# Designing an antibody Fv against an IclR family protein

The target is an IclR family transcriptional regulator domain-containing protein from Mycobacteriales.

Target sequence: MPAHATGVGKALLAGSSDDVLAAVIATGLPRVGPRTITTPGPLVRQLKRISASGIAYEHEESAPGVACVASAIRVDGGPPVAAVSASGWIGKVDIRRVGPAVHTTALSIARALPSKSQ

Starting Fv, with heavy (HC) and light (LC) chains each numbered sequentially: VH: EVQLVESGGGLVKPGGSLRLSCAASGFTFSYYDMHWVRQTPEKRLEWVATIEKGDDETYFPDSVKGRFTISRDNAKNSLYLQMNSLRAEDTAVYYCARNGDDGGYPSGDAMDVWGQGTTVTVSS VL: DIVMTQTPLSLSVTPGQPASISCKSSQRLLLLGLLDFLNWYLQKPGQSPQLLIYYASKRASGVPDRFSGSGSGTDFTLKISRVEAEDVGVYYCMQSLDFPYTFGGGTKVEIK

Structure prediction before any mutation:
Amino acid sequence: MPAHATGVGKALLAGSSDDVLAAVIATGLPRVGPRTITTPGPLVRQLKRISASGIAYEHEESAPGVACVASAIRVDGGPPVAAVSASGWIGKVDIRRVGPAVHTTALSIARALPSKSQ
Amino acid sequence: EVQLVESGGGLVKPGGSLRLSCAASGFTFSYYDMHWVRQTPEKRLEWVATIEKGDDETYFPDSVKGRFTISRDNAKNSLYLQMNSLRAEDTAVYYCARNGDDGGYPSGDAMDVWGQGTTVTVSS
Amino acid sequence: DIVMTQTPLSLSVTPGQPASISCKSSQRLLLLGLLDFLNWYLQKPGQSPQLLIYYASKRASGVPDRFSGSGSGTDFTLKISRVEAEDVGVYYCMQSLDFPYTFGGGTKVEIK
């Protein structure tokens, strides 16, 4: 699944270098769901919001009816090493309500991991 | 045949309000970011508002922020601009425009389809 | 705000001759070393604007190949290789890199 089209992918991209971002944009940002972000301007704007909040949301971007929330795991503010996510059907799962718990879980995991500088 | 048709323009006094509508047809409306752009009597083009398709985030220039609201109803294929506290400098032809997205790279952050416009005149 | 400056303000062109329009931005429009967020529009008399060029150099669907865009960063050019009567109107550049999106002041193209 293309990174720009998933909550996990966007969470990881928000913590990634400009080179990684440019490579993803160079793929053409293909539509894979009804609300996929398909142009670079809106993608970059959303990734900046994700970087500030620590939480990525997905609404029908990877498939119809799918919602996702994700938060990247970063050791010492470095590049993301993984992500924590929750997903489900729109109307069955309220991802806005679970988003803070996903973010707190990602922070707790990050604290349990050894520092890369060690 | 992709079409955008604006309506709701008219003559209004300063401080008044108008609601513009844009009816879309010939494409899957919910797949596209949408914009409002106005053209002043001096023929300058000014971007007025954007609403993004995914999270319905909205953006405005400082000249209209707090006075104008953009919204969409995907079930009705319609875009709206609520204009409050109108001023003489808001006099313009208002266009709705679709952000380019042909499903391929690079479609761009360009406005690939424009309506015919609706005229708003703010005068005493 | 990014200021977009177009020159000339007007052009009077003999049919079949080339025309060239300059657009300069107050800030670089190149995103990630990859894409220039510079667009060109034509507004024919009595019509709404229509997209000609996006990403500085890519022709929109249905636009004749006599239209070409070039440039990068802050300096951009629209060229019409052989001006035809249907090319009359006002040409605008626009940046879509940062809000507020901003347009150039326009260049009126006429047939003499």

Every structure and binding outcome here comes from computation, not from experiment.

## The heavy-chain loops and CDR-L1

What happens if we combine HC Y105K/D109I with LC L31Y? Computed binding drops sharply. Originally, HC Y105 rests on target A26 and G28, HC D109 hydrogen-bonds to target T39 and the G41 backbone, and LC L31 grazes target P40 and V44. An isoleucine side chain cannot make those bonds, which may matter, but the mutant cannot be placed reliably on the target.

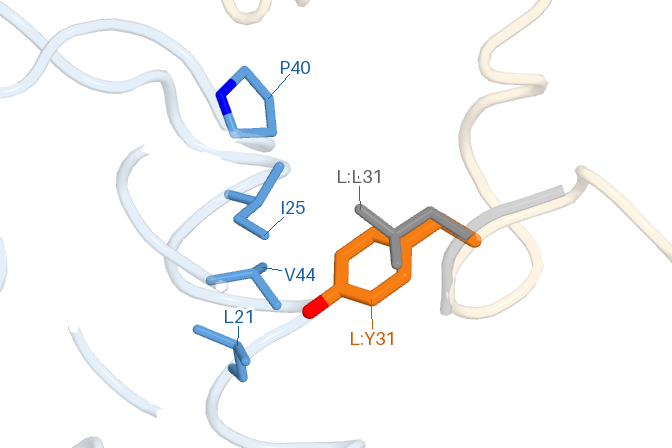
LC L31Y, with the old side chain gray, the new one orange, and target L21, I25, P40 and V44 blue. In every panel, a dashed line is a polar contact in that particular model; the description keeps to bonds found in a majority of the models.

How does HC E52F/K53D fare in CDR-H2? It scores far below the parent sequence, and its pose is uncertain. HC K53 sat near the like-charged target R31, so aspartate looks reasonable there. However, HC E52 formed salt bridges with target R45 and R49, and losing that acid plausibly outweighs any relief.

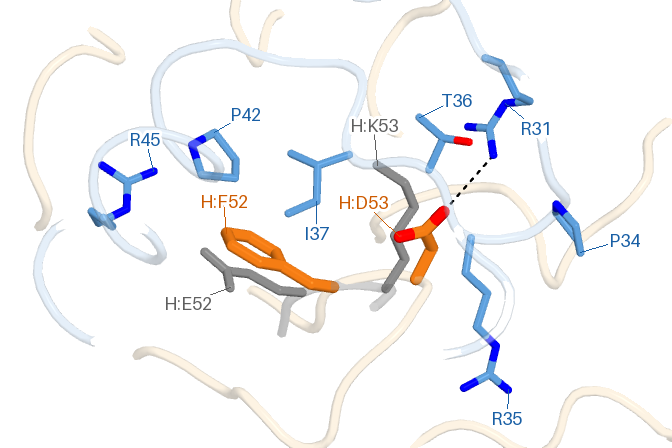
HC E52F/K53D beside target R31, R35, T36, P42 and R45.

What about HC K53L with LC Y55R? Computed binding is essentially unchanged. Leucine removes the charge near target R31 and trades a hydrogen bond to target T36 for a backbone bond to R35. The new LC arginine loses tyrosine's contact with target P40, so gains and losses may cancel.

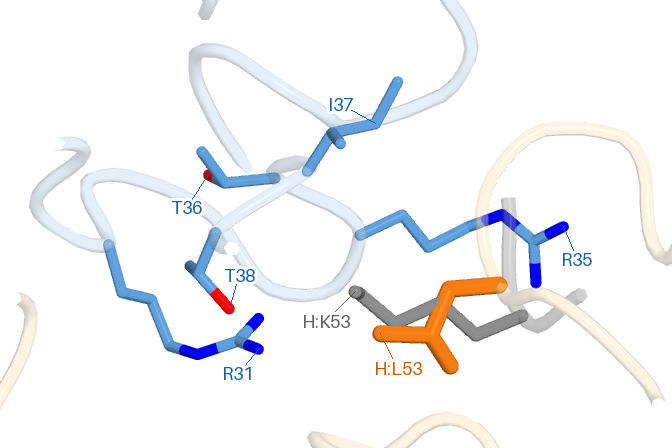
HC K53L among target R31, R35, T36, I37 and T38.

Where does HC Y59M with LC L32N take us? The modelled interface deteriorates badly, leaving no dependable pose. HC Y59 lay against target R45 and hydrogen-bonded to R49, while LC L32 covered target D18, L21 and A22. Methionine lacks the hydroxyl and asparagine is polar, so either swap could be responsible.

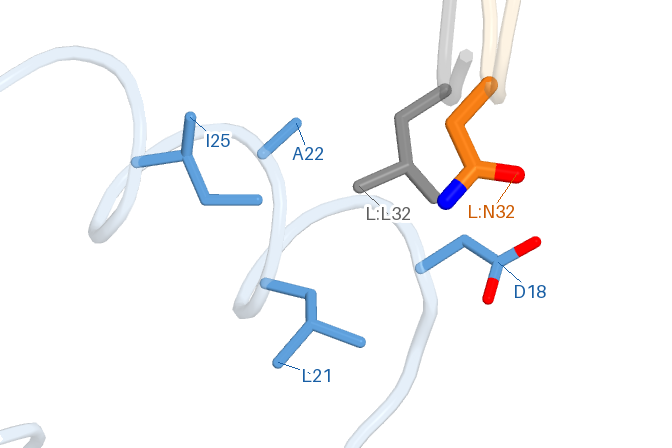
LC L32N, overlaid on the parent pose, with target D18, L21, A22 and I25.

What do the aromatic swaps HC Y59W/N99Y/D109F do? Computed binding goes far down, and the mutant's placement is unclear. The groups that bonded to target R49, T39 and G41 are gone, and a bulky ring replaces HC N99, which only brushed target T39. Lost hydrogen bonds and crowding are both possible causes.

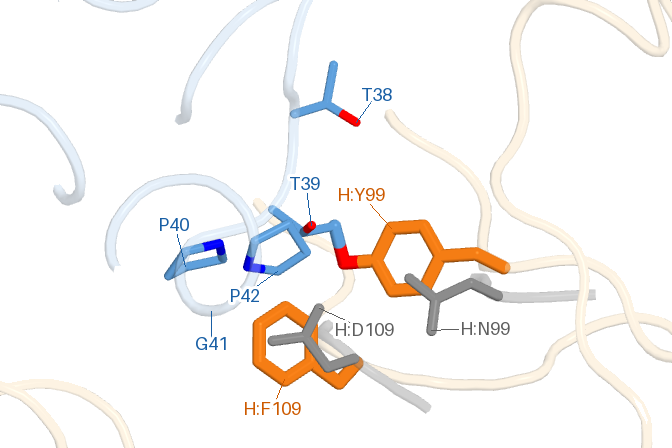
HC N99Y/D109F beside target T38 through P42.

And two amides, HC D55N with LC L32Q? This mutant scores far below the parent sequence, again without a trustworthy pose. HC D55 bonded to target Q46 and paired with R49, a salt bridge that asparagine cannot keep. LC L32 once more turns polar, which probably suits target L21 and A22 poorly.

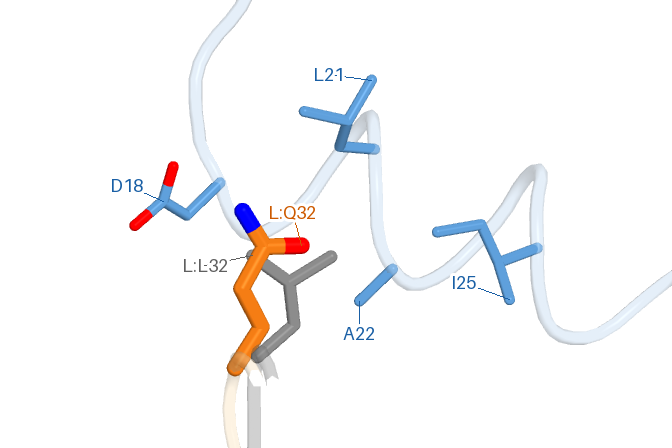
LC L32Q, overlaid on the parent pose, with target D18, L21, A22 and I25.

How does the target receive HC G104N with LC L31W/L34W? The modelled interface deteriorates severely. HC G104 skimmed target G28, LC L31 skimmed target P40 and V44, and LC L34 sat on target I25. Tryptophans may be too large here, although no reliable pose is available to show it.

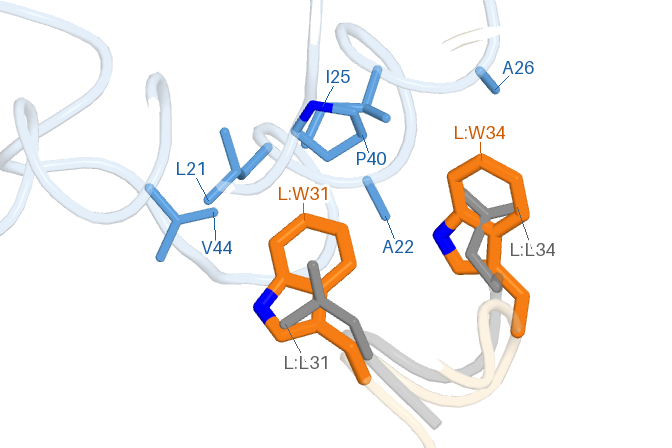
LC L31W/L34W near target A22, I25, A26, P40 and V44.

What follows from HC K53A/E57Y/Y105P? Computed binding goes up greatly, and this mutant becomes the parent sequence. HC A53 gives up the bond to the target T36 backbone but removes a positive charge beside target R31. HC Y57 lies on target R49 as the glutamate did, while HC P105 lets go of target A26 and G28. With contacts mostly being lost, relief of charge repulsion is a plausible explanation, though this mutant does not isolate it.

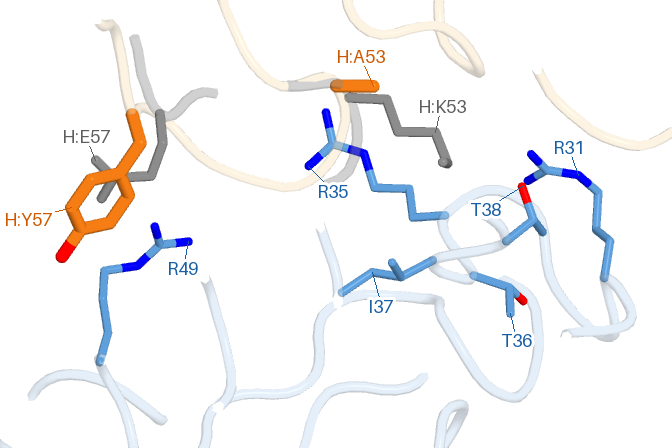
HC K53A/E57Y with target R31, R35, T36 and R49.

## Around the target's arginines

What comes of HC Y31M with LC Y101K? The mutant scores far below its parent sequence. Methionine hardly reaches target R31 and P34, where the ring had rested. LC Y101's hydrogen bond to target R45 gives way to a like charge, and HC E52 loses its salt bridge to that arginine. Poorer packing and repulsion may both contribute.

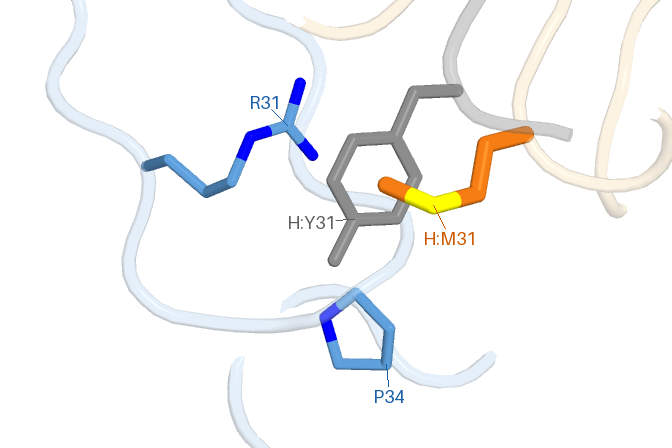
HC Y31M facing target R31 and P34.

Suppose we pair HC G54A with LC Y101F instead? The modelled interface improves, and both swaps are carried forward. HC G54 had only slight contact with target R35 in the parent sequence, whereas alanine bonds to it through the backbone and touches target I37. HC D56 also gains a salt bridge to target R35. LC F101 loses the hydrogen bond to target R45, so that bond appears dispensable.

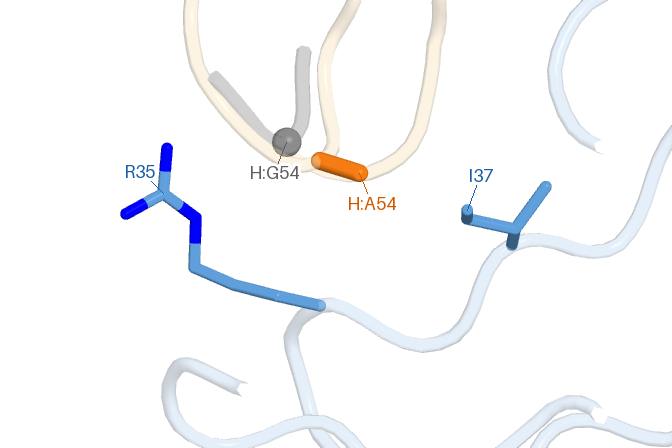
HC G54A next to target R35 and I37.

What is the effect of HC E52D/P105Y? Computed binding holds level, and the parent sequence stays. The shorter acid leaves target P42 but still pairs with R45 and R49, suggesting that charge matters more than length. HC Y105 finds no lasting partner.

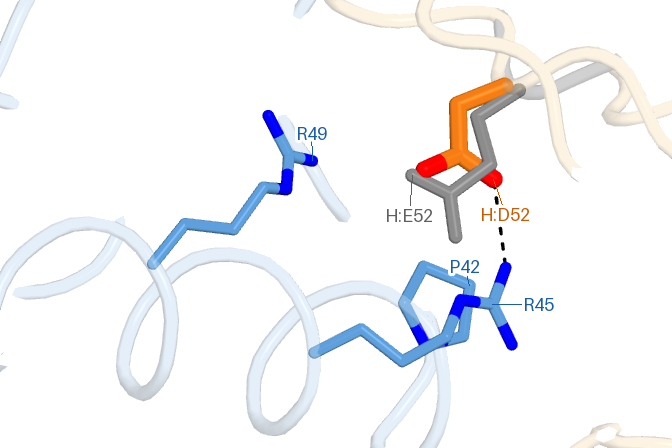
HC E52D with target P42, R45 and R49.

What if HC Y57E/P105Y restores two starting residues? It scores about even with the parent sequence and is not kept. Either residue at HC 57 lies against target R49, and HC Y105 makes no stable contact. This points to HC K53A as the likely source of the earlier large gain.

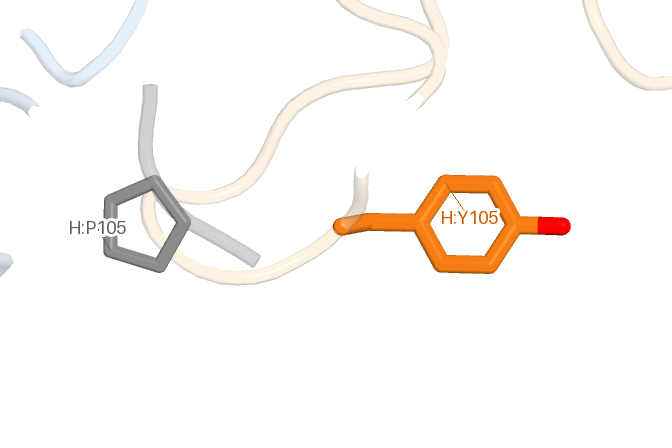
HC P105Y, with the old binder overlaid on the new pose and no target residue close enough to draw.

Does more negative charge, through HC Y57E/P105E, make a difference? Computed binding stays much the same, so the parent sequence stands. HC E57 rests on target R49 without forming a salt bridge, and HC E105 does not engage the target. An acid presumably needs a well-placed partner to help.

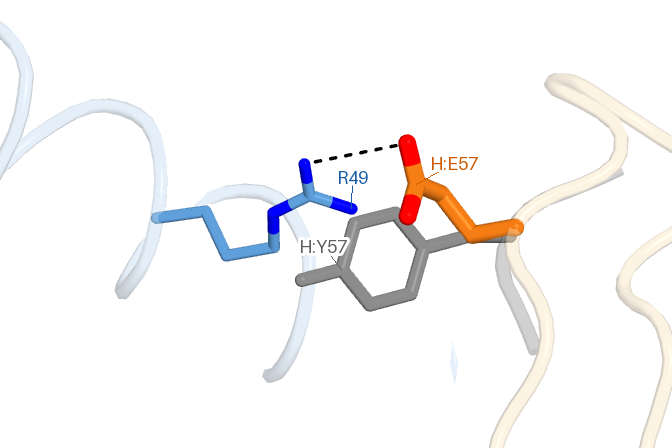
HC Y57E alongside target R49.

## The target loop from L29 to T39 and its surroundings

How does HC D33S/G103Y compare? Computed binding goes up, making this the parent sequence. HC G103 had no persistent contact, but tyrosine lies against target L29, P30 and T38 and hydrogen-bonds to the L29 backbone. HC 33 only grazes target P42 either way, and HC E52 loses its bridge to target R49. The ring is the likelier contributor, though the swaps are not tested separately.

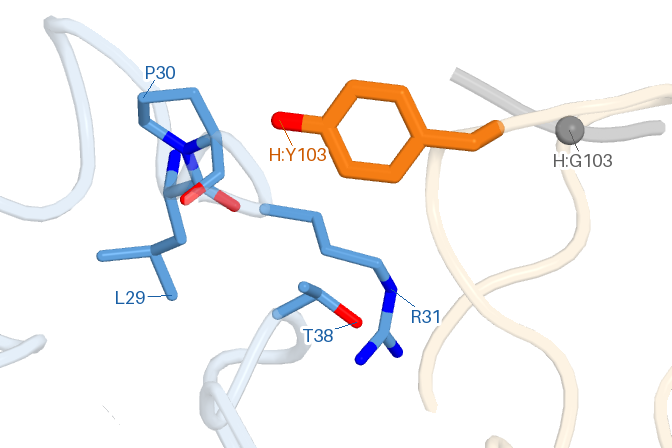
HC G103Y with target L29, P30, R31 and T38.

What should we expect from HC P105D with LC S96A? The modelled interface neither improves nor deteriorates, and neither swap is kept. HC 105 has no firm contact before or after, and LC 96 remains at the fringe of target R45. Both positions seem peripheral.

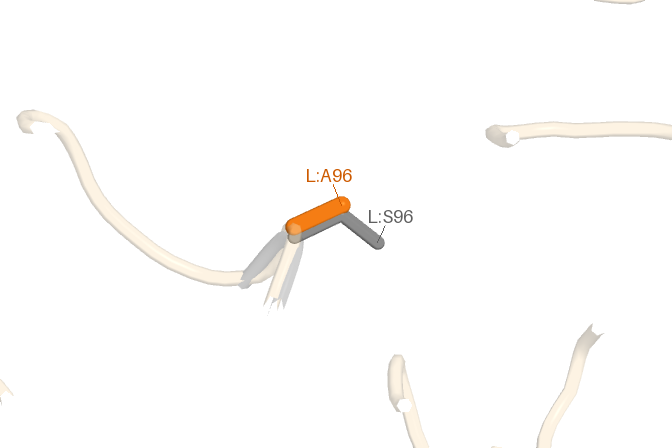
LC S96A, with no target residue near enough to draw.

What do the two acids of HC S33D/A54D bring? Computed binding goes down. HC D54 keeps alanine's contacts and adds a hydrogen bond to target Q46, but it approaches the negative target E61. HC D33 only brushes target P42 and R45, while HC Y59 slips off that arginine. Repulsion and lost packing may outweigh the added polar contacts.

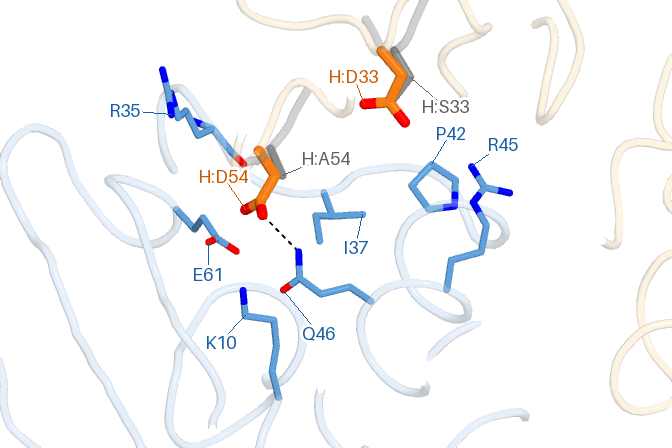
HC S33D/A54D among target R35, I37, P42, R45, Q46 and E61.

And how does HC A53K/Y103G/G108P turn out? It scores below the parent sequence. Lysine hydrogen-bonds to target T36 and T38 but returns a positive charge to the vicinity of R31. Glycine surrenders the ring's contacts with target L29, P30 and T38, while HC 108 still just skims target T39. Either reversal could explain the decline, and the proline's effect cannot be separated out.

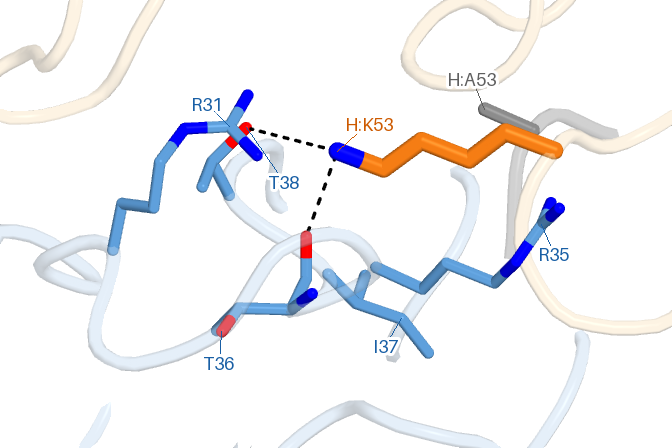
HC A53K beside target R31, R35, T36, I37 and T38.

## The interface as a whole

The best design carries HC D33S/K53A/G54A/E57Y/G103Y/Y105P and LC Y101F. Its computed binding is far above that of the starting Fv, and its interface is confidently predicted.

Its sequence: VH: EVQLVESGGGLVKPGGSLRLSCAASGFTFSYYSMHWVRQTPEKRLEWVATIEAADDYTYFPDSVKGRFTISRDNAKNSLYLQMNSLRAEDTAVYYCARNGDDYGPPSGDAMDVWGQGTTVTVSS VL: DIVMTQTPLSLSVTPGQPASISCKSSQRLLLLGLLDFLNWYLQKPGQSPQLLIYYASKRASGVPDRFSGSGSGTDFTLKISRVEAEDVGVYYCMQSLDFPFTFGGGTKVEIK

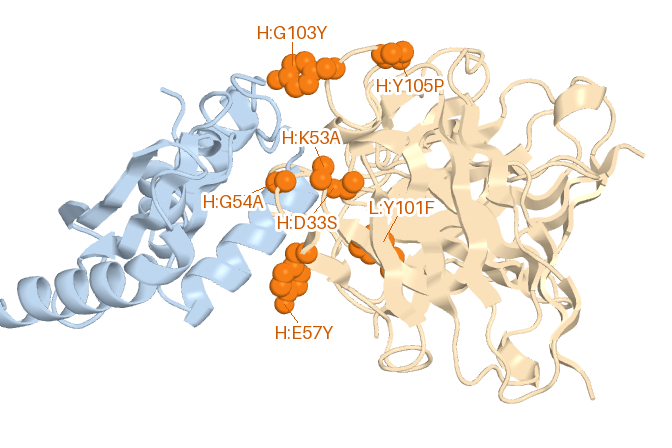
The final complex, with the target pale blue, the binder pale orange and side chains changed from the start as orange spheres.

So what does this target want? The predictions favor acids placed against its arginines: glutamate or aspartate at HC 52 for target R45, HC D55 for target R49, and HC D56 for target R35. They also favor small neutral residues at HC 53 and 54, along the target loop around R35. Tyrosines supply broad contacts, with HC Y31 on target R31 and P34, HC Y59 on target R45 and R49, and HC Y103 on target L29, P30 and T38.

The favored designs keep the CDR-L1 leucines, including LC L32 and L34, against the target's helices, and HC D109 bonded to the target G41 backbone. HC 57 and 105 tolerate quite different side chains.

The predictions argue against positive charge near target R31 or R45, an acid near target E61, polar residues at LC 32, bulky rings at LC 31 or 34, and removing the acids at HC 52, 55 or 109. Because every mutant combines swaps, each of these preferences remains an inference.